The target was a phosphoesterase from Megamonas.

Target sequence: MKIGIMSDSHHDLSAIDDAICLADDVDCWLHAGDSIDDAGYLADVSKKPVYAVPGNIDWFSTKPKEILVEIAGKKIFLTHGHKYNVKWTTKYLYEQASKLGADIIVYGHSHVGNEEHVNDKIIINPGSVSEPRDGLDPSFMIIDINNEKINLQRIFLK

Starting binder sequence: SRLEERREEFQKRLAEARIRAFRFVKRNFPGEELSDEELDAIAERFFAPVREEIENEEELRLFRDRLERWRRLVRSYQ

Structure prediction before any mutation:
């Protein structure tokens, strides 16, 4: 099972297209917000299931601000993260996701890629597919879940 | 508006052509460095139907931009 993960695309449709091209073998996508309209575009163009949450720029969205989905036997908590102060710490995000029994925790907002391994949980931020703030190229991630093994790869757009 | 809907539809069709063209390269020429002539032939095959639908200068500029971006992505992938 391959899952594409992107965030903070900020209406950069060509960056979304690039990600779809590079990861055309994923089974589904997660979009961690900014913006929910971009997740709709991703679904329409990729023809894949997309799980998405609104970000801080999605002022009028009525969609749940965070969701817990089960894929390939893993519980994935998806949030934009802006309510958890993720630019400074992942502590509050980890605490909330742990209460919900998440195995994998996906957030965005900071535009900074991140991979943390804490107490058998994985906390990830794919970075911004459009406007990175970590001094690297735009990026997204792929999670590959096989026989309880999780492999994570950050893919950069050049 | 009707203009916004037209623009969005054209963008999606152009994106779909781009994705199909890139998939074709990945499946048929793995690990191969393609010449400009070979890329032009592939581009013609997949982008021509969208090119024939162009109705204005905005669509033409978008078409040219996405085609060039596709070429760059193929070069980067190889």
């Amino acid at each position: 099972m391959k899952i594409g993960i992107m965030s903070d695309s900020h209406h950069d449709l060509s960056a979304i297209d690039d990600a779809i091209c590079l990861a055309d073998d994923v089974d589904c996508w997660l979009h961690a917000g900014d913006s929910i309209d971009d997740a709709g575009y991703l679904a329409d163009v990729s023809k894949k299931p997309v799980y998405a949450v609104p970000g801080n720029i999605d002022w009028f969205s009525t969609k749940p601000k965070e969701i817990l989905v089960e894929i390939a036997g893993k519980k994935i908590f998806l949030t934009h993260g802006h309510k958890y102060n993720v630019k400074w710490t992942t502590k509050y995000l980890y605490e909330q996701a742990s209460k919900l029994g998440a195995d994998i925790i996906v957030y965005g907002h900071s535009h900074v890629g991140n991979e943390e391994h804490v107490n058998d949980k994985i906390i990830i931020n794919p970075g911004s597919v459009s406007e990175p703030r970590d001094g690297l190229d735009p990026s997204f991630m792929i999670i590959d879940i096989n026989n309880e093994k999780i492999n994570l790869q950050r893919i950069f757009l050049k | 508006s009707r203009l916004e809907e037209r623009r969005e539809e054209f963008q999606k069709r152009l994106a779909e052509a781009r994705i199909r063209a890139f998939r074709f390269v990945k499946r048929n020429f793995p690990g191969e460095e393609l010449s400009d002539e070979e890329l032009d032939a592939i581009a013609e095959r997949f982008f021509a139907p969208v090119r024939e639908e162009i109705e204005n200068e905005e669509e033409l500029r978008l078409f040219r931009d996405r085609l060039e971006r596709w070429r760059r992505l193929v070069r980067s992938y190889q």

All structures and binding outcomes described here come from computation, and none was measured in an experiment.

## Variant 1: Q11→E

Q11, in the binder's first helix, only grazed target L13 and Y41. With Q11→E, predicted affinity was essentially unchanged, and the starting sequence remained the working design. Glutamate made the same faint contacts, suggesting that its charge had found no partner.

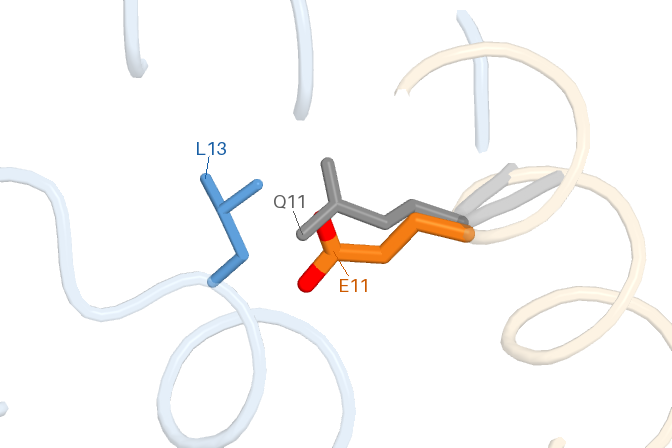
Q11→E beside target L13, with the old side chain in gray, the new one in orange and the target in blue. Throughout, dashed lines are the polar contacts of just the one model drawn; only those that persist from model to model count as bonds in the text.

## Variant 2: A15→V

Binder A15, one turn along the helix, rested against target V45. A15→V caused a large predicted loss and was discarded. Valine reached target D17 as well as V45, but two salt bridges disappeared: binder K12 to target D44, and binder E16 to target K47. The branched side chain probably needed more room than the site offered and displaced its neighbors.

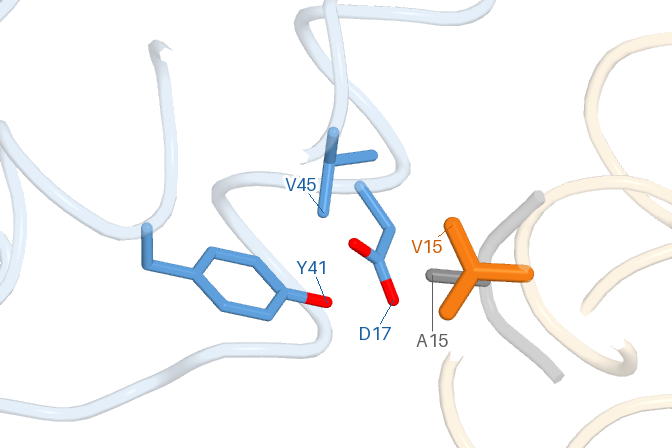
A15→V with target D17, Y41 and V45.

## Variant 3: L73→K

L73, in the binder's third helix, lay against target D18, C21 and L22. The modelled interaction got much weaker with L73→K, so leucine stayed. Lysine formed a salt bridge with target D18 and a hydrogen bond to the backbone of target K158, but gave up leucine's packing. These polar contacts were apparently a poor exchange for covering a largely nonpolar patch.

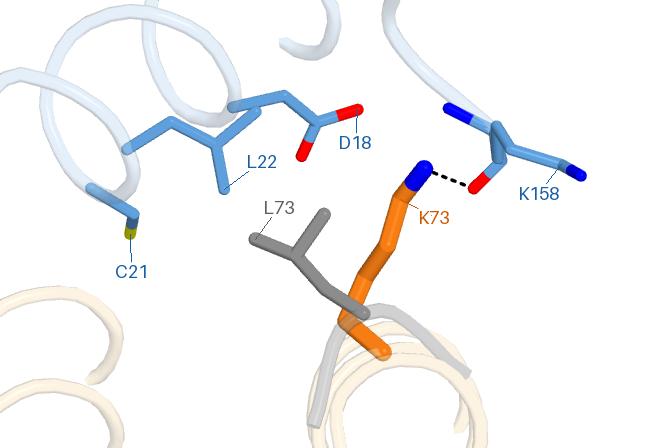
L73→K with target D18, C21, L22 and K158.

## Variant 4: R69→Y

Binder R69, also in the third helix, packed against target S14 and D18, making a hydrogen bond to the serine and a salt bridge to the aspartate. R69→Y was computed to be strongly unfavorable and was rejected. The variant could not be placed reliably on the target, so its contacts were unknown. Losing the charge pair with D18 was a plausible cause.

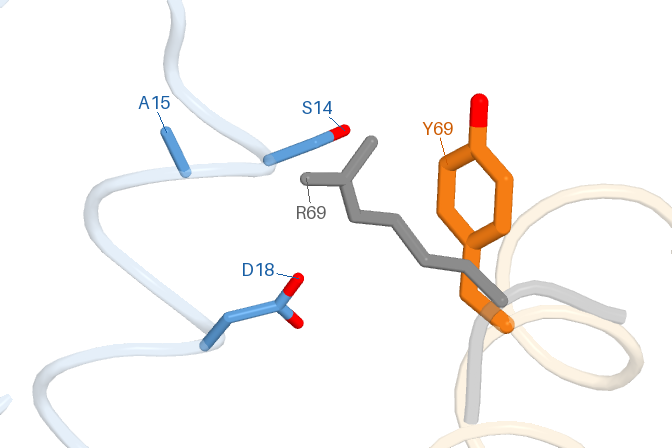
R69→Y with target S14, A15 and D18.

## Variant 5: A15→G, I19→V and E33→R

Binder A15 sat against target V45, binder I19 lay across target I20 and C21, and E33, in a binder loop, had no lasting target contact. Together, A15→G, I19→V and E33→R gave higher predicted affinity, and this variant became the working design.

G15 just brushed the target, V19 kept isoleucine's partners, and R33 stayed out of contact. Binder E16 now touched target V45, while binder R18 added packing on target D17 and a hydrogen bond to the backbone of target S14. Smaller side chains may have let the helix settle closer, although no single mutation could be credited.

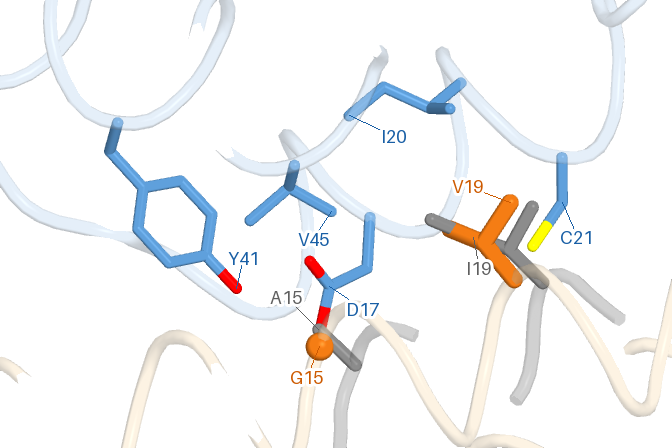
I19→V and A15→G with target D17, I20, C21, Y41 and V45.

## Variant 6: G15→L

Binder G15 lay in glancing contact with target D17, Y41 and V45. G15→L was predicted to be very harmful, and glycine was retained. No trustworthy binding arrangement emerged. Taken with the valine result, this suggested that the helix passed too close to the target here to accommodate a bulky side chain.

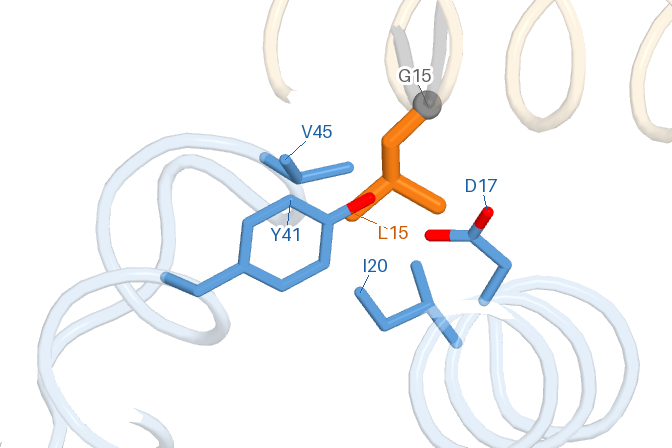
G15→L, overlaid on the earlier design's pose, with target D17, I20, Y41 and V45.

## Variant 7: R18→A

R18, in the binder's first helix, formed salt bridges with target D17 and D18, packed on D17 and hydrogen-bonded to the backbone of target S14. R18→A produced a predicted gain and was carried forward.

Alanine scarcely touched target C21, but the third helix picked up contacts. Binder R66 gained packing on target D17 and a salt bridge with D18, and binder R69 gained packing on D18. Three arginines may have been crowding the same two aspartates, so that removing one let the others fit better.

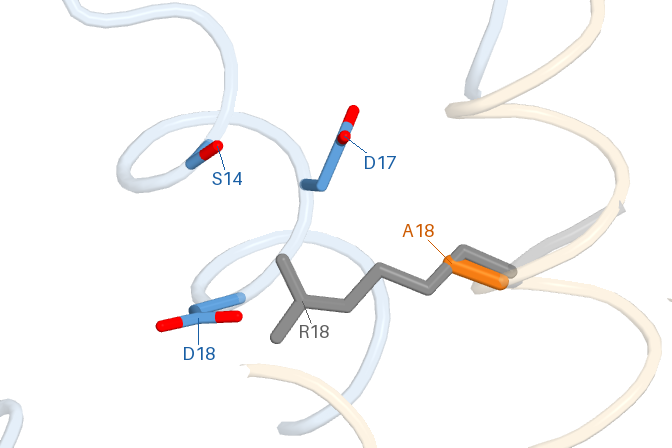
R18→A with target S14, D17 and D18.

## Variant 8: L3→A

L3, near the binder's N-terminus, made no persistent contact with the target. L3→A was predicted to be harmless but brought no benefit, so it was not adopted. Alanine also stayed clear of the target, as would be expected for a position outside the interface.

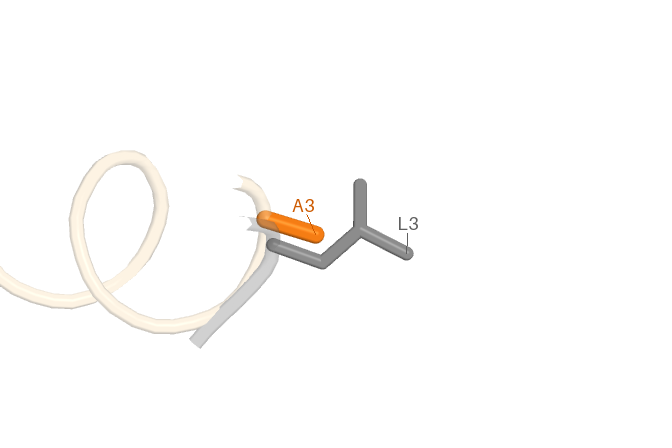
L3→A, with no target residue near enough to draw.

## Variant 9: R66→Y

Binder R66 now packed on target S14 and D17 and formed salt bridges with target D17 and D18. Predicted affinity was lower with R66→Y, and arginine was kept. Tyrosine preserved the packing and hydrogen-bonded to S14 and D17, but both salt bridges were gone. A neutral hydroxyl probably suited this acidic patch less well than a positive charge.

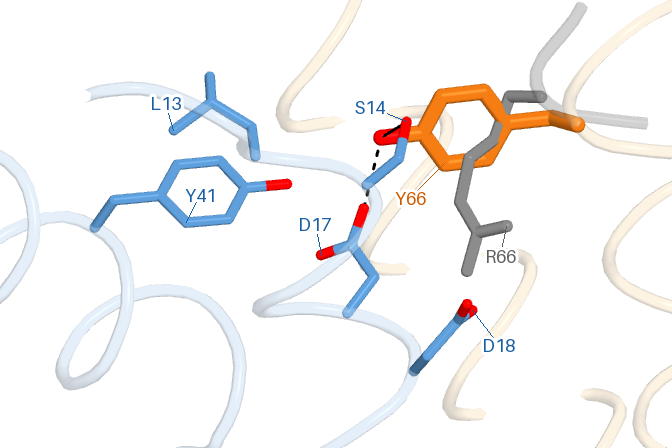
R66→Y with target L13, S14, D17, D18 and Y41.

## Variant 10: R69→Y

R69→Y was tried again in the updated working design, where the arginine packed on target S14 and D18 and paired with the charge of D18. The result was a large predicted loss, and the mutation was dropped. Tyrosine touched only S14. Farther away, binder F22 lost contact with target L22, and binder K26 lost its hydrogen bond to the backbone of target C21. The R69 salt bridge thus appeared to help seat the wider interface.

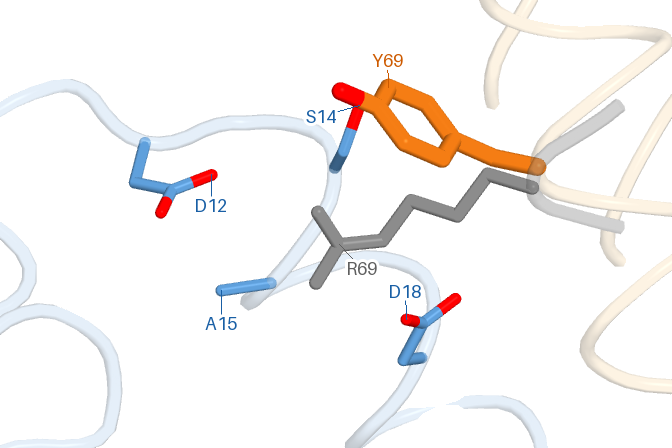
R69→Y with target D12, S14, A15 and D18.

## Variant 11: R2→A, Q11→R, A21→G and D40→E

Of the binder residues changed by R2→A, Q11→R, A21→G and D40→E, only Q11 was in steady contact with the target, at L13. The modelled interaction got stronger, and all four mutations entered the working design.

R11 kept the L13 contact and added hydrogen bonds to target S14 and Y41 and a salt bridge with target D17. The other three positions remained off the interface. Binder R66 gained a hydrogen bond to the S14 backbone, while R69 lost its packing on target D18. The reach and charge of R11 offered the likeliest explanation, but that mutation was not tested alone.

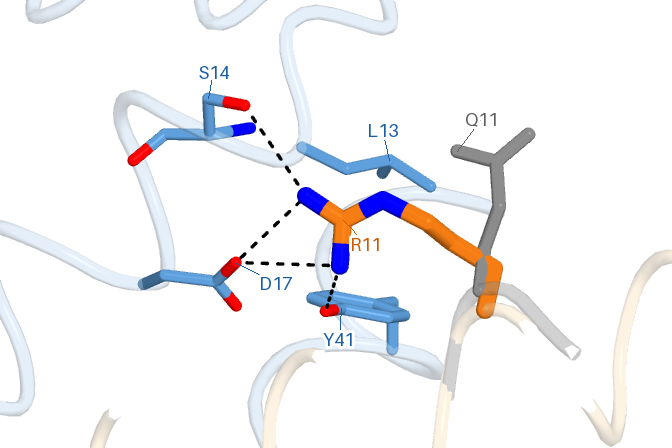
Q11→R with target L13, S14, D17 and Y41.

## Variant 12: V19→I, R23→H and K26→R

Binder V19 touched target I20. Binder R23 and K26 both formed salt bridges with D24 in a target loop, and K26 also bonded to the backbone of target C21. V19→I, R23→H and K26→R together left predicted affinity about the same and were not kept.

I19 spread onto target D17, C21 and V45. H23 and R26 traded their salt bridges for packing and additional backbone hydrogen bonds, while binder R27 took up pairing with D24. Binder R66 lost its packing on target D17, and binder L73 its contact with target L22. The gains and losses seemed to cancel.

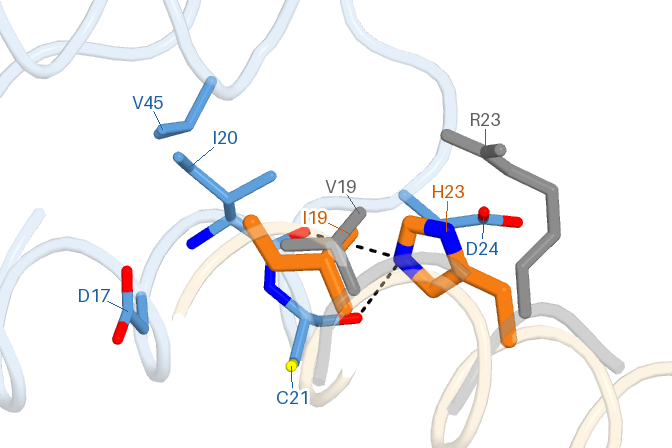
V19→I and R23→H with target D17, I20, C21, D24 and V45.

## Variant 13: R23→K

Binder R23 still had target D24 as its salt-bridge partner. R23→K was computed to be neutral, leaving the working design as it was. Lysine instead packed on target C21 and hydrogen-bonded to the backbone of target I20 and A23. This position evidently had more than one way to engage the target.

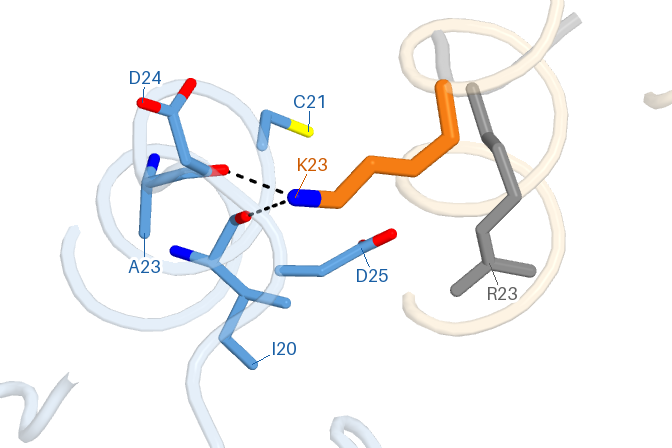
R23→K with target I20, C21, A23, D24 and D25.

## Variant 14: R11→G, E16→M, R23→L and L73→I

Binder R11 engaged target L13, S14, D17 and Y41. Binder E16 touched target V45 and paired with K47, binder R23 paired with target D24, and binder L73 covered target D18, C21 and L22. Combining R11→G, E16→M, R23→L and L73→I made predicted affinity far lower, and the set was rejected.

G11 retained only a trace of contact with Y41. M16 and L23 packed on V45 and D24, respectively, without salt bridges, and I73 no longer reached C21. Removing three charge pairs probably contributed, but the cost could not be divided among the mutations.

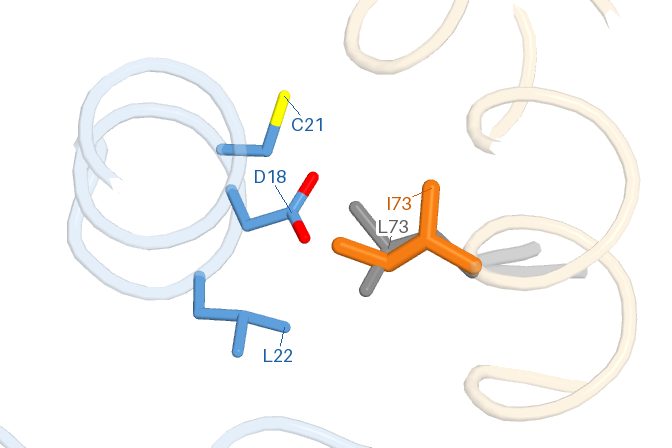
L73→I with target D18, C21 and L22.

## Variant 15: L3→A

Binder L3 still lay away from the target when L3→A was repeated. Predicted affinity again hardly moved, and leucine stayed. Alanine made no stable contact either, reinforcing the view that this position mattered little to the interface.

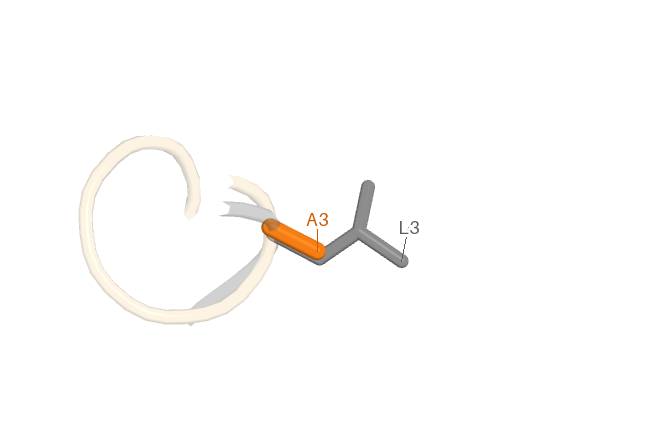
L3→A, with no target residue within drawing range.

## Variant 16: K12→V, E16→A and L73→A

Binder K12 packed on target Y41 and D44 and formed a salt bridge with D44. Binder E16 engaged target V45 and K47, and binder L73 lay over target D18, C21 and L22. K12→V, E16→A and L73→A were jointly computed to be highly unfavorable and were not carried forward.

V12 kept the packing, but both salt bridges vanished, and the two alanines hardly reached the target. Binder R11 also lost its hydrogen bonds and salt bridge. Shortening side chains on both helices probably loosened the whole fit, though their separate effects were unresolved.

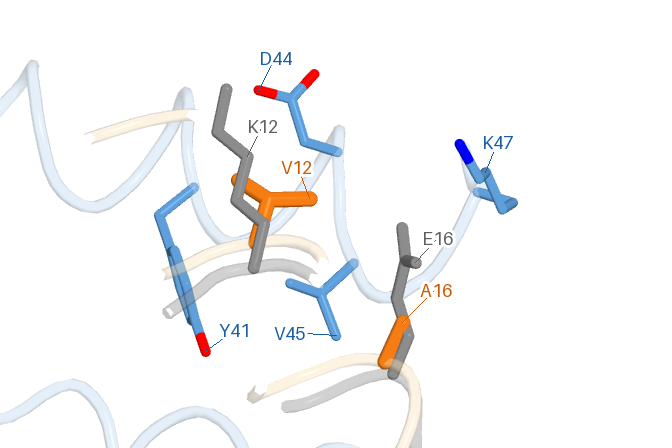
K12→V and E16→A with target Y41, D44, V45 and K47.

## What the predictions favored

Variant 11 was the best design overall, with a confidently modelled interface and far higher predicted affinity than the start. It carried R2→A, Q11→R, A15→G, R18→A, I19→V, A21→G, E33→R and D40→E.

Final binder sequence: SALEERREEFRKRLGEAAVRGFRFVKRNFPGERLSDEELEAIAERFFAPVREEIENEEELRLFRDRLERWRRLVRSYQ

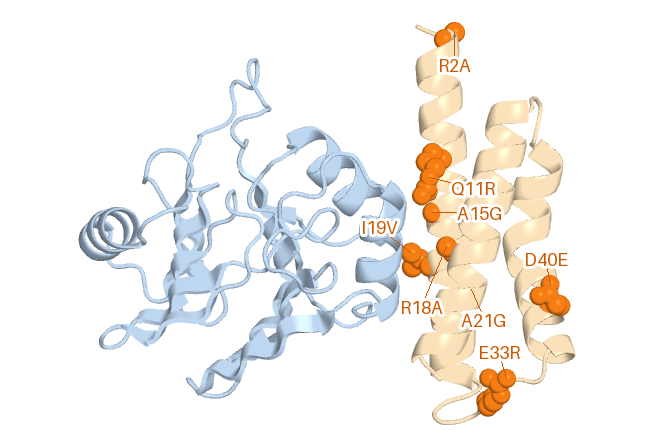
The final complex, with the target in pale blue, the binder in pale orange and side chains that differ from the start as orange spheres.

The predictions favored well-placed positive charges around target D17 and D18. Arginine at binder positions 66 and 69 had the clearest support, with R11 joining from the first helix, whereas position 18 fared better as alanine. The nonpolar strip of target I20, C21 and L22 was covered by hydrophobic side chains, binder V19, F22 and L73.

Complementary charges lined the edges: binder K12 with target D44, binder E16 with target K47, and binder R23 and K26 with target D24. Positions 12 and 16 were changed only in combinations, and the contacts near D24 tolerated rearrangement.

The predictions argued against bulk at binder position 15, where glycine or alanine fitted, against tyrosine at 66 or 69, and against lysine at 73. They also disfavored removing several salt bridges while altering L73.